A protein surface that mixes tryptophan and proline rings with charged and polar loops poses two problems at once. A binder has to cover the nonpolar atoms closely, and it has to compensate any polar group that it deprives of water. The site considered here, on a flavin reductase like domain-containing protein, is of this kind, and its partner is a helical minibinder of 92 residues.

Target sequence: MDQACISAVLDKMDFEVFVLTAADGGRRNGQIVSWVMPATIVPQVPRLLVGVGRMTYTRELIEASRKFALNLLGEDQWPWVPHFGFRSGRDVDKFATVPFEHGVTGSPLLPGVVGHLECQVRAALDAGAHLFYLADVLEVKLVSDREPLRLHQLSEVLPPEEMATMRRLLEQDIPRHMSLL

Starting binder sequence: SEQDRFDTPEEFAPYFQKRADGYIEALRAAKSEKRRRRLIAAALNTILQDLEDPSPETLDAMEELLDAMLEAGDPDSREWIRAMKRAVASKR

Predicted complex (target, then binder):
């Protein structure tokens, strides 16, 4: 299989950037995800499919609570990408410096984002390095008129140091993910 | 964290103050909502990078910058800026 061709095709795909949040008991965390898609077209039965790294702290919280929230980031909210994406919530409370409210799921809801989607896990598909959660949407709120932040925009909006850090972390993750496949 | 580039907090604080002053000047000169939002995002990121263990002088500069962001008057960023002000105050 031509790995360069695979990368060339997949790199054409662009995704919205979310902070995935979860809470269980007194614990809470958030992380960056972008593999989010609708799983129905029926407005009365909204469902989502969400990819989450197998080894993440947020996934552990979702397994315990069976609930989570998705916070769709606006274009100018890119500072939350390094904040939620470059550090493990096992080591620090990422919400010590970030405002939030608890939703009906108990999951943190971030202010000023495009919207909130609060979800309950219905099923999970094991893809090896990721779990894909099929989830029912319990609550939804359109929060602002911001344009969504997209993954391809990050090279333009992140400071060069933060972009370099993101690339280094992704490169470190590849061999670790391969070991799970 | 840019503070890690310096041997002491006393050496970092003037560096941070200079950056904060630059943002404050740019915010006061900004003529559009898009420019203000972009500057606020960059300024908030600068504060977030160095909030773990800031010196009192760096905290002072952070508060000055946050106040200038509030004065710039972006309604959609106001709640985030106020939360950051509380976080900075809690580090004293």

All structures and effects on binding described here are a prediction model's estimates, not measurements.

At the start, A41 and N45 in the binder's helix 2 lie against target W78 and P79, and binder Q49 forms a hydrogen bond to target E162. From helix 4, binder W80 meets target Q77, P79, W80 and P99, while binder A83 and A87 rest on target P99 and T97, respectively. Each mutant is made from the best design so far, called the parent.

For the Q49M, W80Y, A83E mutant, the predicted strength of binding shrinks sharply. The model cannot place this binder reliably, so only the old contacts offer clues. The mutations remove a hydrogen bond partner of target E162, reduce a well-surrounded ring and introduce a charge where alanine meets target P99. Any of these could contribute.

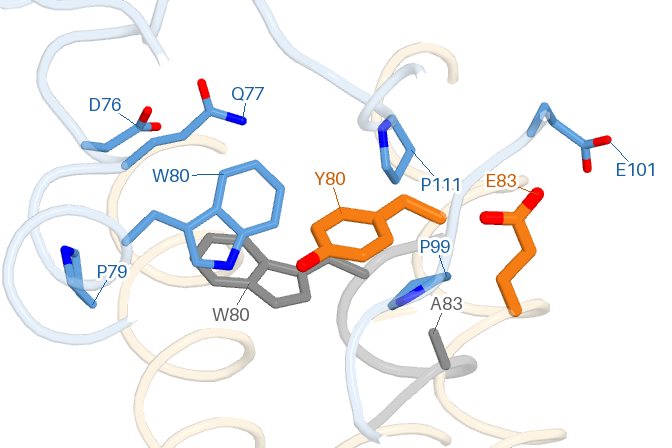
Binder mutations W80Y and A83E, with old side chains in gray, new ones in orange, and target residues including Q77, P79, W80 and P99 in blue. The close-ups each come from a single predicted structure, whose polar contacts are dashed; the discussion ignores those that don't recur across predictions.

A41K is predicted to destabilize the complex greatly. The parent's methyl group lies against target W78 and P79, and the mutant has no dependable pose. A long, charged side chain probably cannot fit in that space.

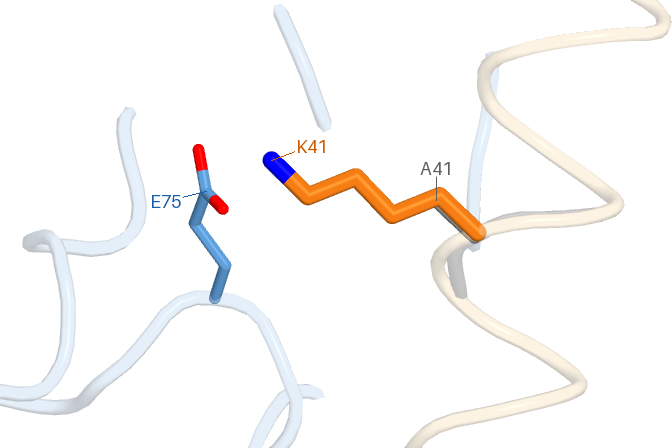
A41K with target E75, the old binder superposed on the new pose.

For binding to the target, N45Q is computed to be detrimental. Glutamine keeps the amide but carries it one methylene farther out, which may spoil the fit against target W78 and P79. The mutant's placement is too uncertain to confirm this.

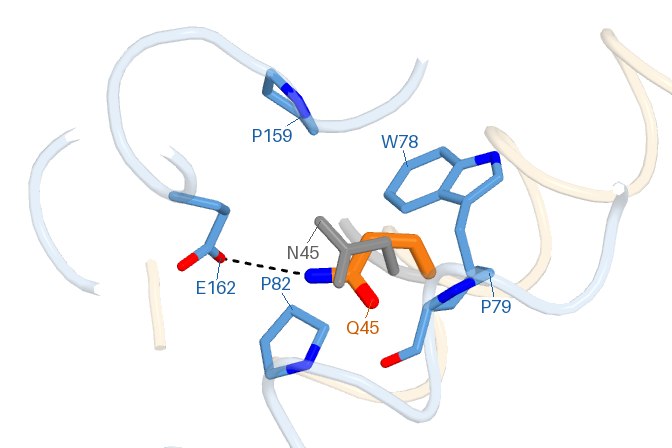
N45Q with target W78, P79, P82, P159 and E162.

With N45K, Q49Y and A83I together, modelled binding weakens greatly. All three replace residues that touch the target, including the partner of its E162. Again no trustworthy pose emerges, and the loss cannot be assigned to one mutation.

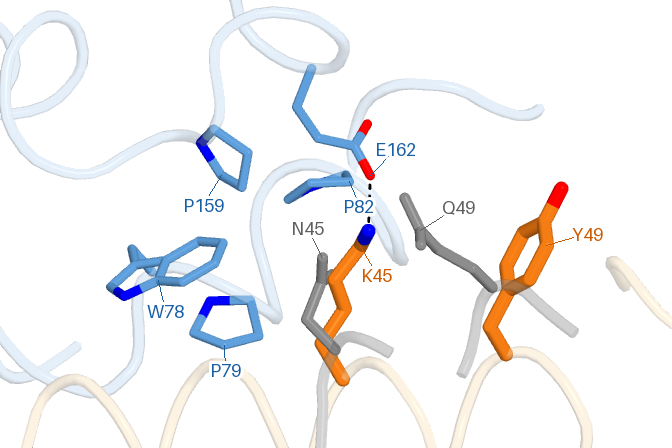
N45K and Q49Y with target W78, P79, P159 and E162.

The combination of L44M, N45Y and P54A is predicted to stabilize the complex greatly. Binder Y45 keeps the contacts with target W78 and P79, extends to P159 and E162, and forms a hydrogen bond to E162 as binder Q49 loses its own. Tyrosine suits such a patch, offering a ring to the prolines and tryptophan and a hydroxyl to the carboxylate. Salt bridges also appear from binder R37 and D74 to target D145 and R146, respectively, although binder E33 approaches the like-charged target D145. Binder positions 44 and 54 make no consistent contact, so the tyrosine is the likeliest cause, though it is not tested alone. This mutant becomes the parent.

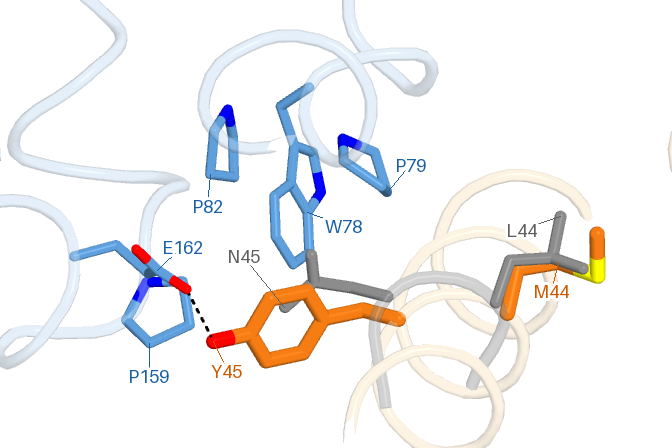
N45Y and L44M with target W78, P79, P159 and E162.

The set A41G, Q49R and E79L is expected to be detrimental to binding. The binder shifts, its R49 pairs with target E161, and its L79 meets target G112, removing a charge from near target E101. These changes look favorable, but binder G41 only grazes target D76, W78 and P79, where alanine fits closely. Loss of that methyl group, or glycine's poor helix propensity, may outweigh the rest, although the three effects cannot be separated.

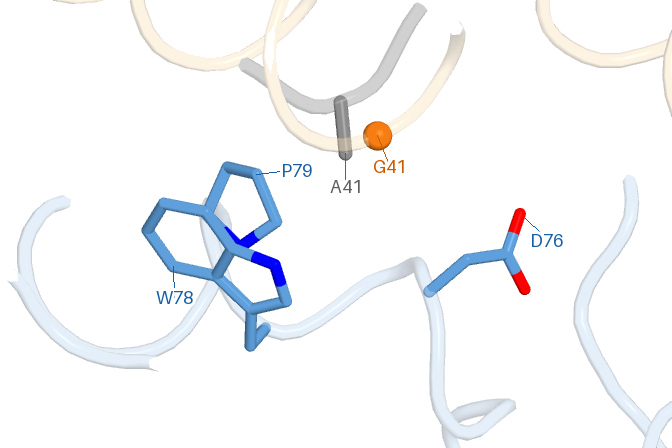
A41G with target D76, W78 and P79.

For the A87V mutant, the predicted strength of binding grows. In the parent, this helix 4 alanine scarcely reaches target T97, whereas valine rests against both T97 and P99. Its two extra methyl groups appear to fill a gap, and binder L51 also settles onto target T97. Although the salt bridge from binder R37 is lost, V87 is carried forward.

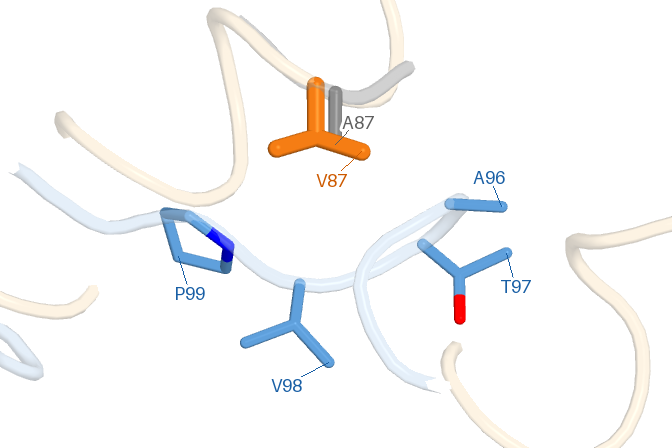
A87V with target A96, T97, V98 and P99, the old binder superposed on the new pose.

E52W leaves the computed stability of the complex about unchanged. The glutamate, in a binder loop, brushes target R87 and T97, while tryptophan lies against target A96 and T97. The added contact brings no evident return, and the parent is retained.

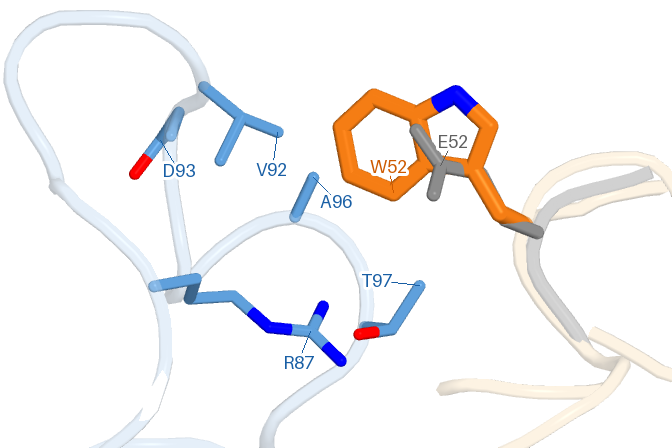
E52W with target R87, A96 and T97.

For binding to the target, R37N is predicted to be neutral. Both side chains make only glancing contact from helix 2 with target D76, so there is apparently little to lose. The parent keeps R37.

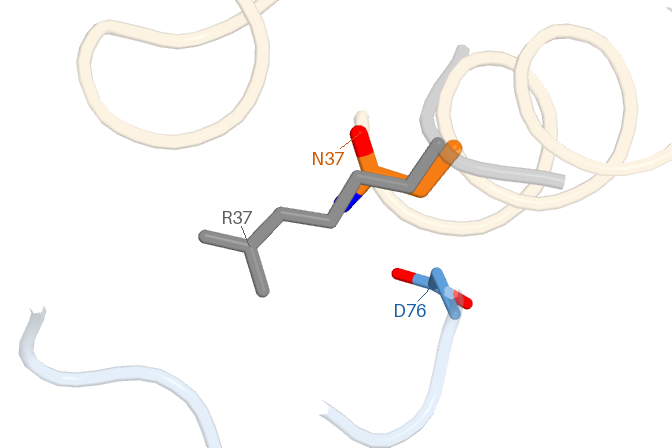
R37N with target D76.

For the A41T mutant, modelled binding strength falls steeply. Threonine keeps the contacts with target D76 and W78, adds P79 and forms a hydrogen bond to the target's D76 backbone, so the contacts alone do not explain the loss. A β-branched residue may crowd this close approach or strain helix 2.

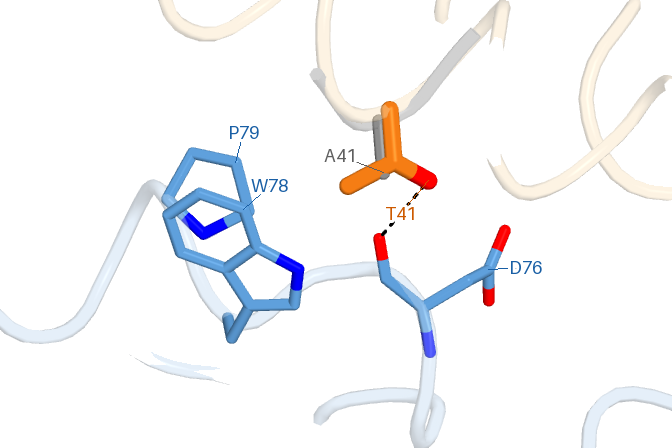
A41T with target D76, W78 and P79.

The predicted outcome of L48I is a more stable complex. Leucine at this helix 2 position skims target P79 and T97, whereas isoleucine sits against the rings of target W80 and H83. Binder E52 also gains contact with target T97. Because leucine and isoleucine are isomers, the benefit probably comes from shape, and I48 joins the parent.

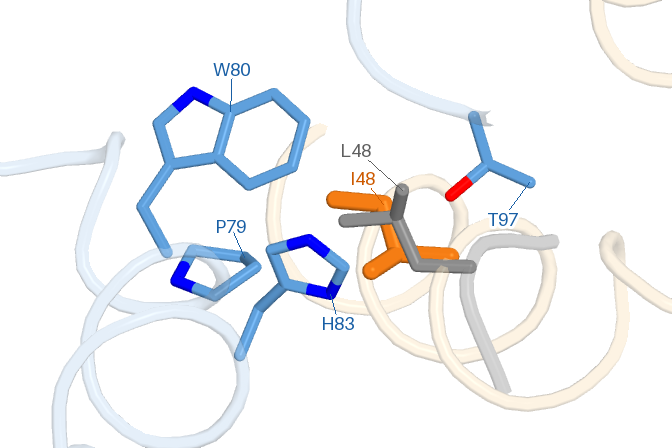
L48I with target P79, W80, H83 and T97.

Y45K is computed to be strongly detrimental to binding. Lysine still touches target W78, P79 and E162 and even forms a salt bridge with E162, but it loses target P159. An ion pair on a flexible chain, which is costly to desolvate and immobilize, seems a poor substitute for a broad ring bearing a hydroxyl.

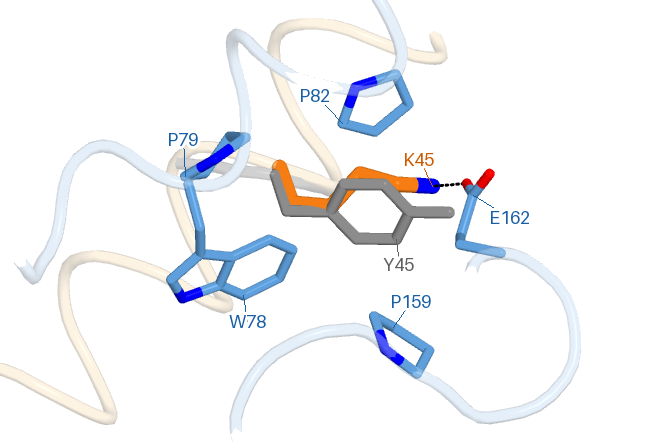
Y45K with target W78, P79, P159 and E162.

For the binder's D76T mutant, the predicted strength of binding persists. Threonine in helix 4 preserves the contacts with target S144 and R146 and adds G112. The negative charge thus appears dispensable, but the exchange is not adopted.

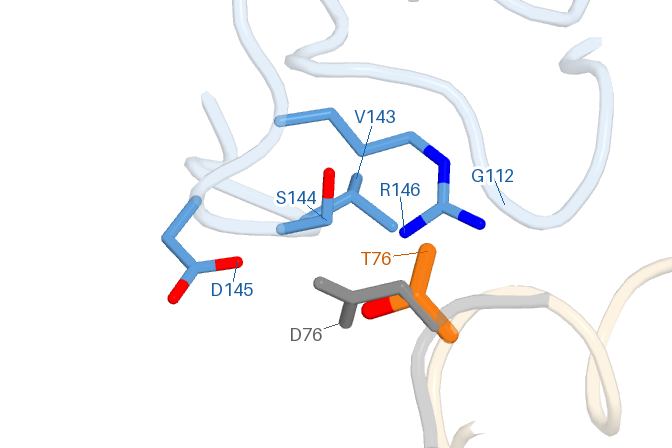
Binder D76T with target G112, S144, D145 and R146.

E52A is expected to leave the complex about as stable as before. Alanine largely gives up the contact that glutamate makes with target T97, which suggests that this contact contributes little.

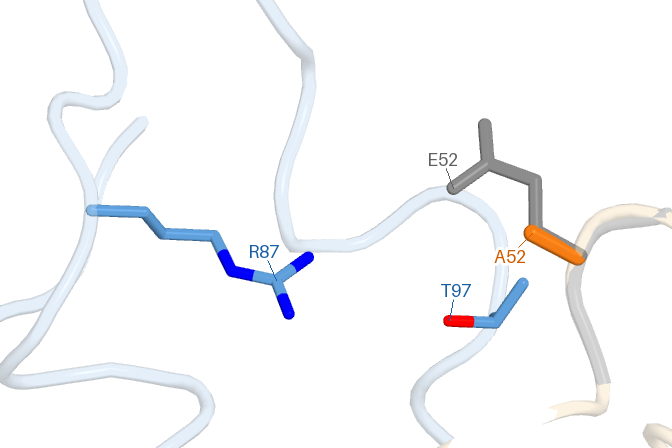
E52A with target R87 and T97.

E52S is likewise neutral for predicted binding. Serine, too, hardly reaches target T97. With acidic, aromatic and small residues all faring alike, this loop position seems permissive, and the parent keeps its glutamate.

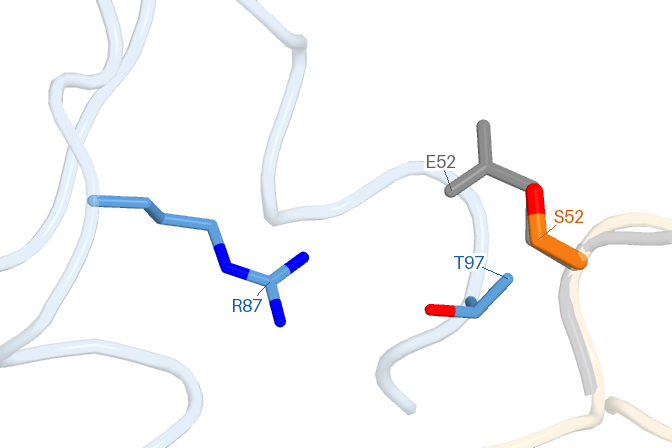
E52S with target R87 and T97.

For the Q49K mutant, computed binding holds at about the parent's level. Neither glutamine nor lysine engages the target consistently, in keeping with binder Y45 having taken over the hydrogen bond to target E162. Binder Q49 stays.

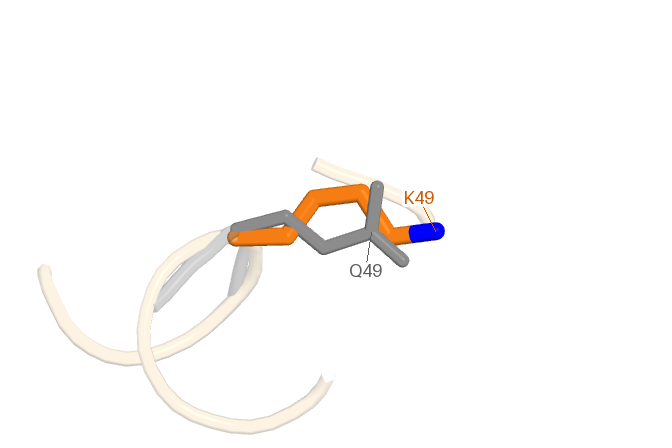
Q49K, with no target residue near enough to be drawn.

A42S leaves the modelled stability of the complex essentially unchanged. Alanine and serine both sit at the fringe of target W78, so this helix 2 position presumably has room for a hydroxyl without gaining from it. The alanine is kept.

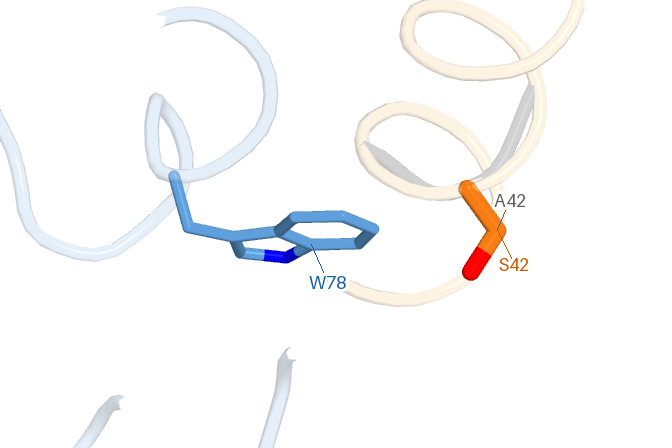
A42S with target W78.

For binding to the target, E79R is predicted to be neutral. The helix 4 glutamate lies against target G112, while arginine lightly touches target P111 and V143. Tolerance of a charge reversal argues against an important electrostatic role, and the parent stands.

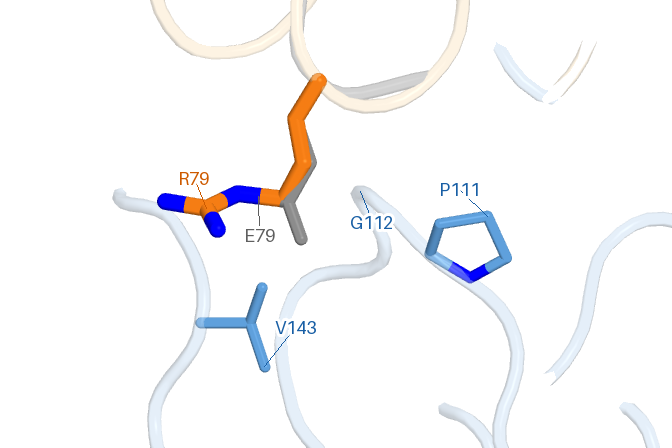
E79R with target P111, G112 and V143.

The best design carries L44M, N45Y, L48I, P54A and A87V. Its interface is modelled with confidence, and it is predicted to bind far better than the starting binder.

Final binder sequence: SEQDRFDTPEEFAPYFQKRADGYIEALRAAKSEKRRRRLIAAAMYTIIQDLEDASPETLDAMEELLDAMLEAGDPDSREWIRAMKRVVASKR

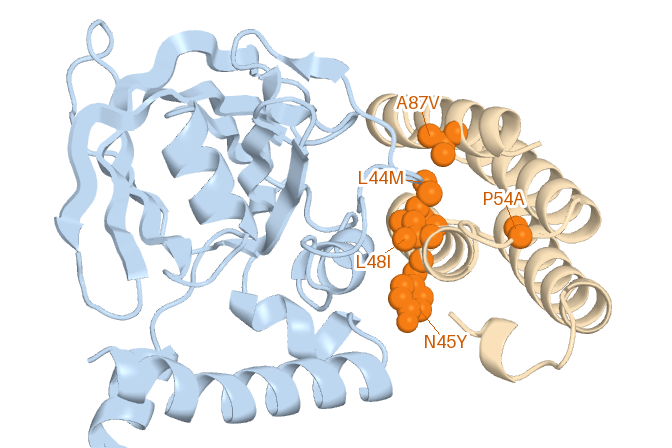
The whole final complex, with the target in pale blue, the binder in pale orange and side chains that differ from the start as orange spheres.

The predictions favor a binder that fits closely around the target's W78, P79 and W80 and along its T97 and P99. On binder helix 2, this means a small alanine at 41, an isoleucine at 48 against target W80 and H83, and a tyrosine at 45 that spans target W78, P79 and P159 while hydrogen bonding to E162. On helix 4, valine is preferred to alanine at 87. Binder W80, A83 and M84 complete the nonpolar face, though their individual contributions are untested. Binder positions 37, 42, 49, 52, 76 and 79 tolerate the single mutations tried, without predicted gain.

The changes to avoid are a larger residue at binder position 41, possibly glycine there as well, and lysine or glutamine at 45. An added salt bridge or hydrogen bond is no assurance of better predicted binding at this site, where the shape of the nonpolar contact appears to matter more.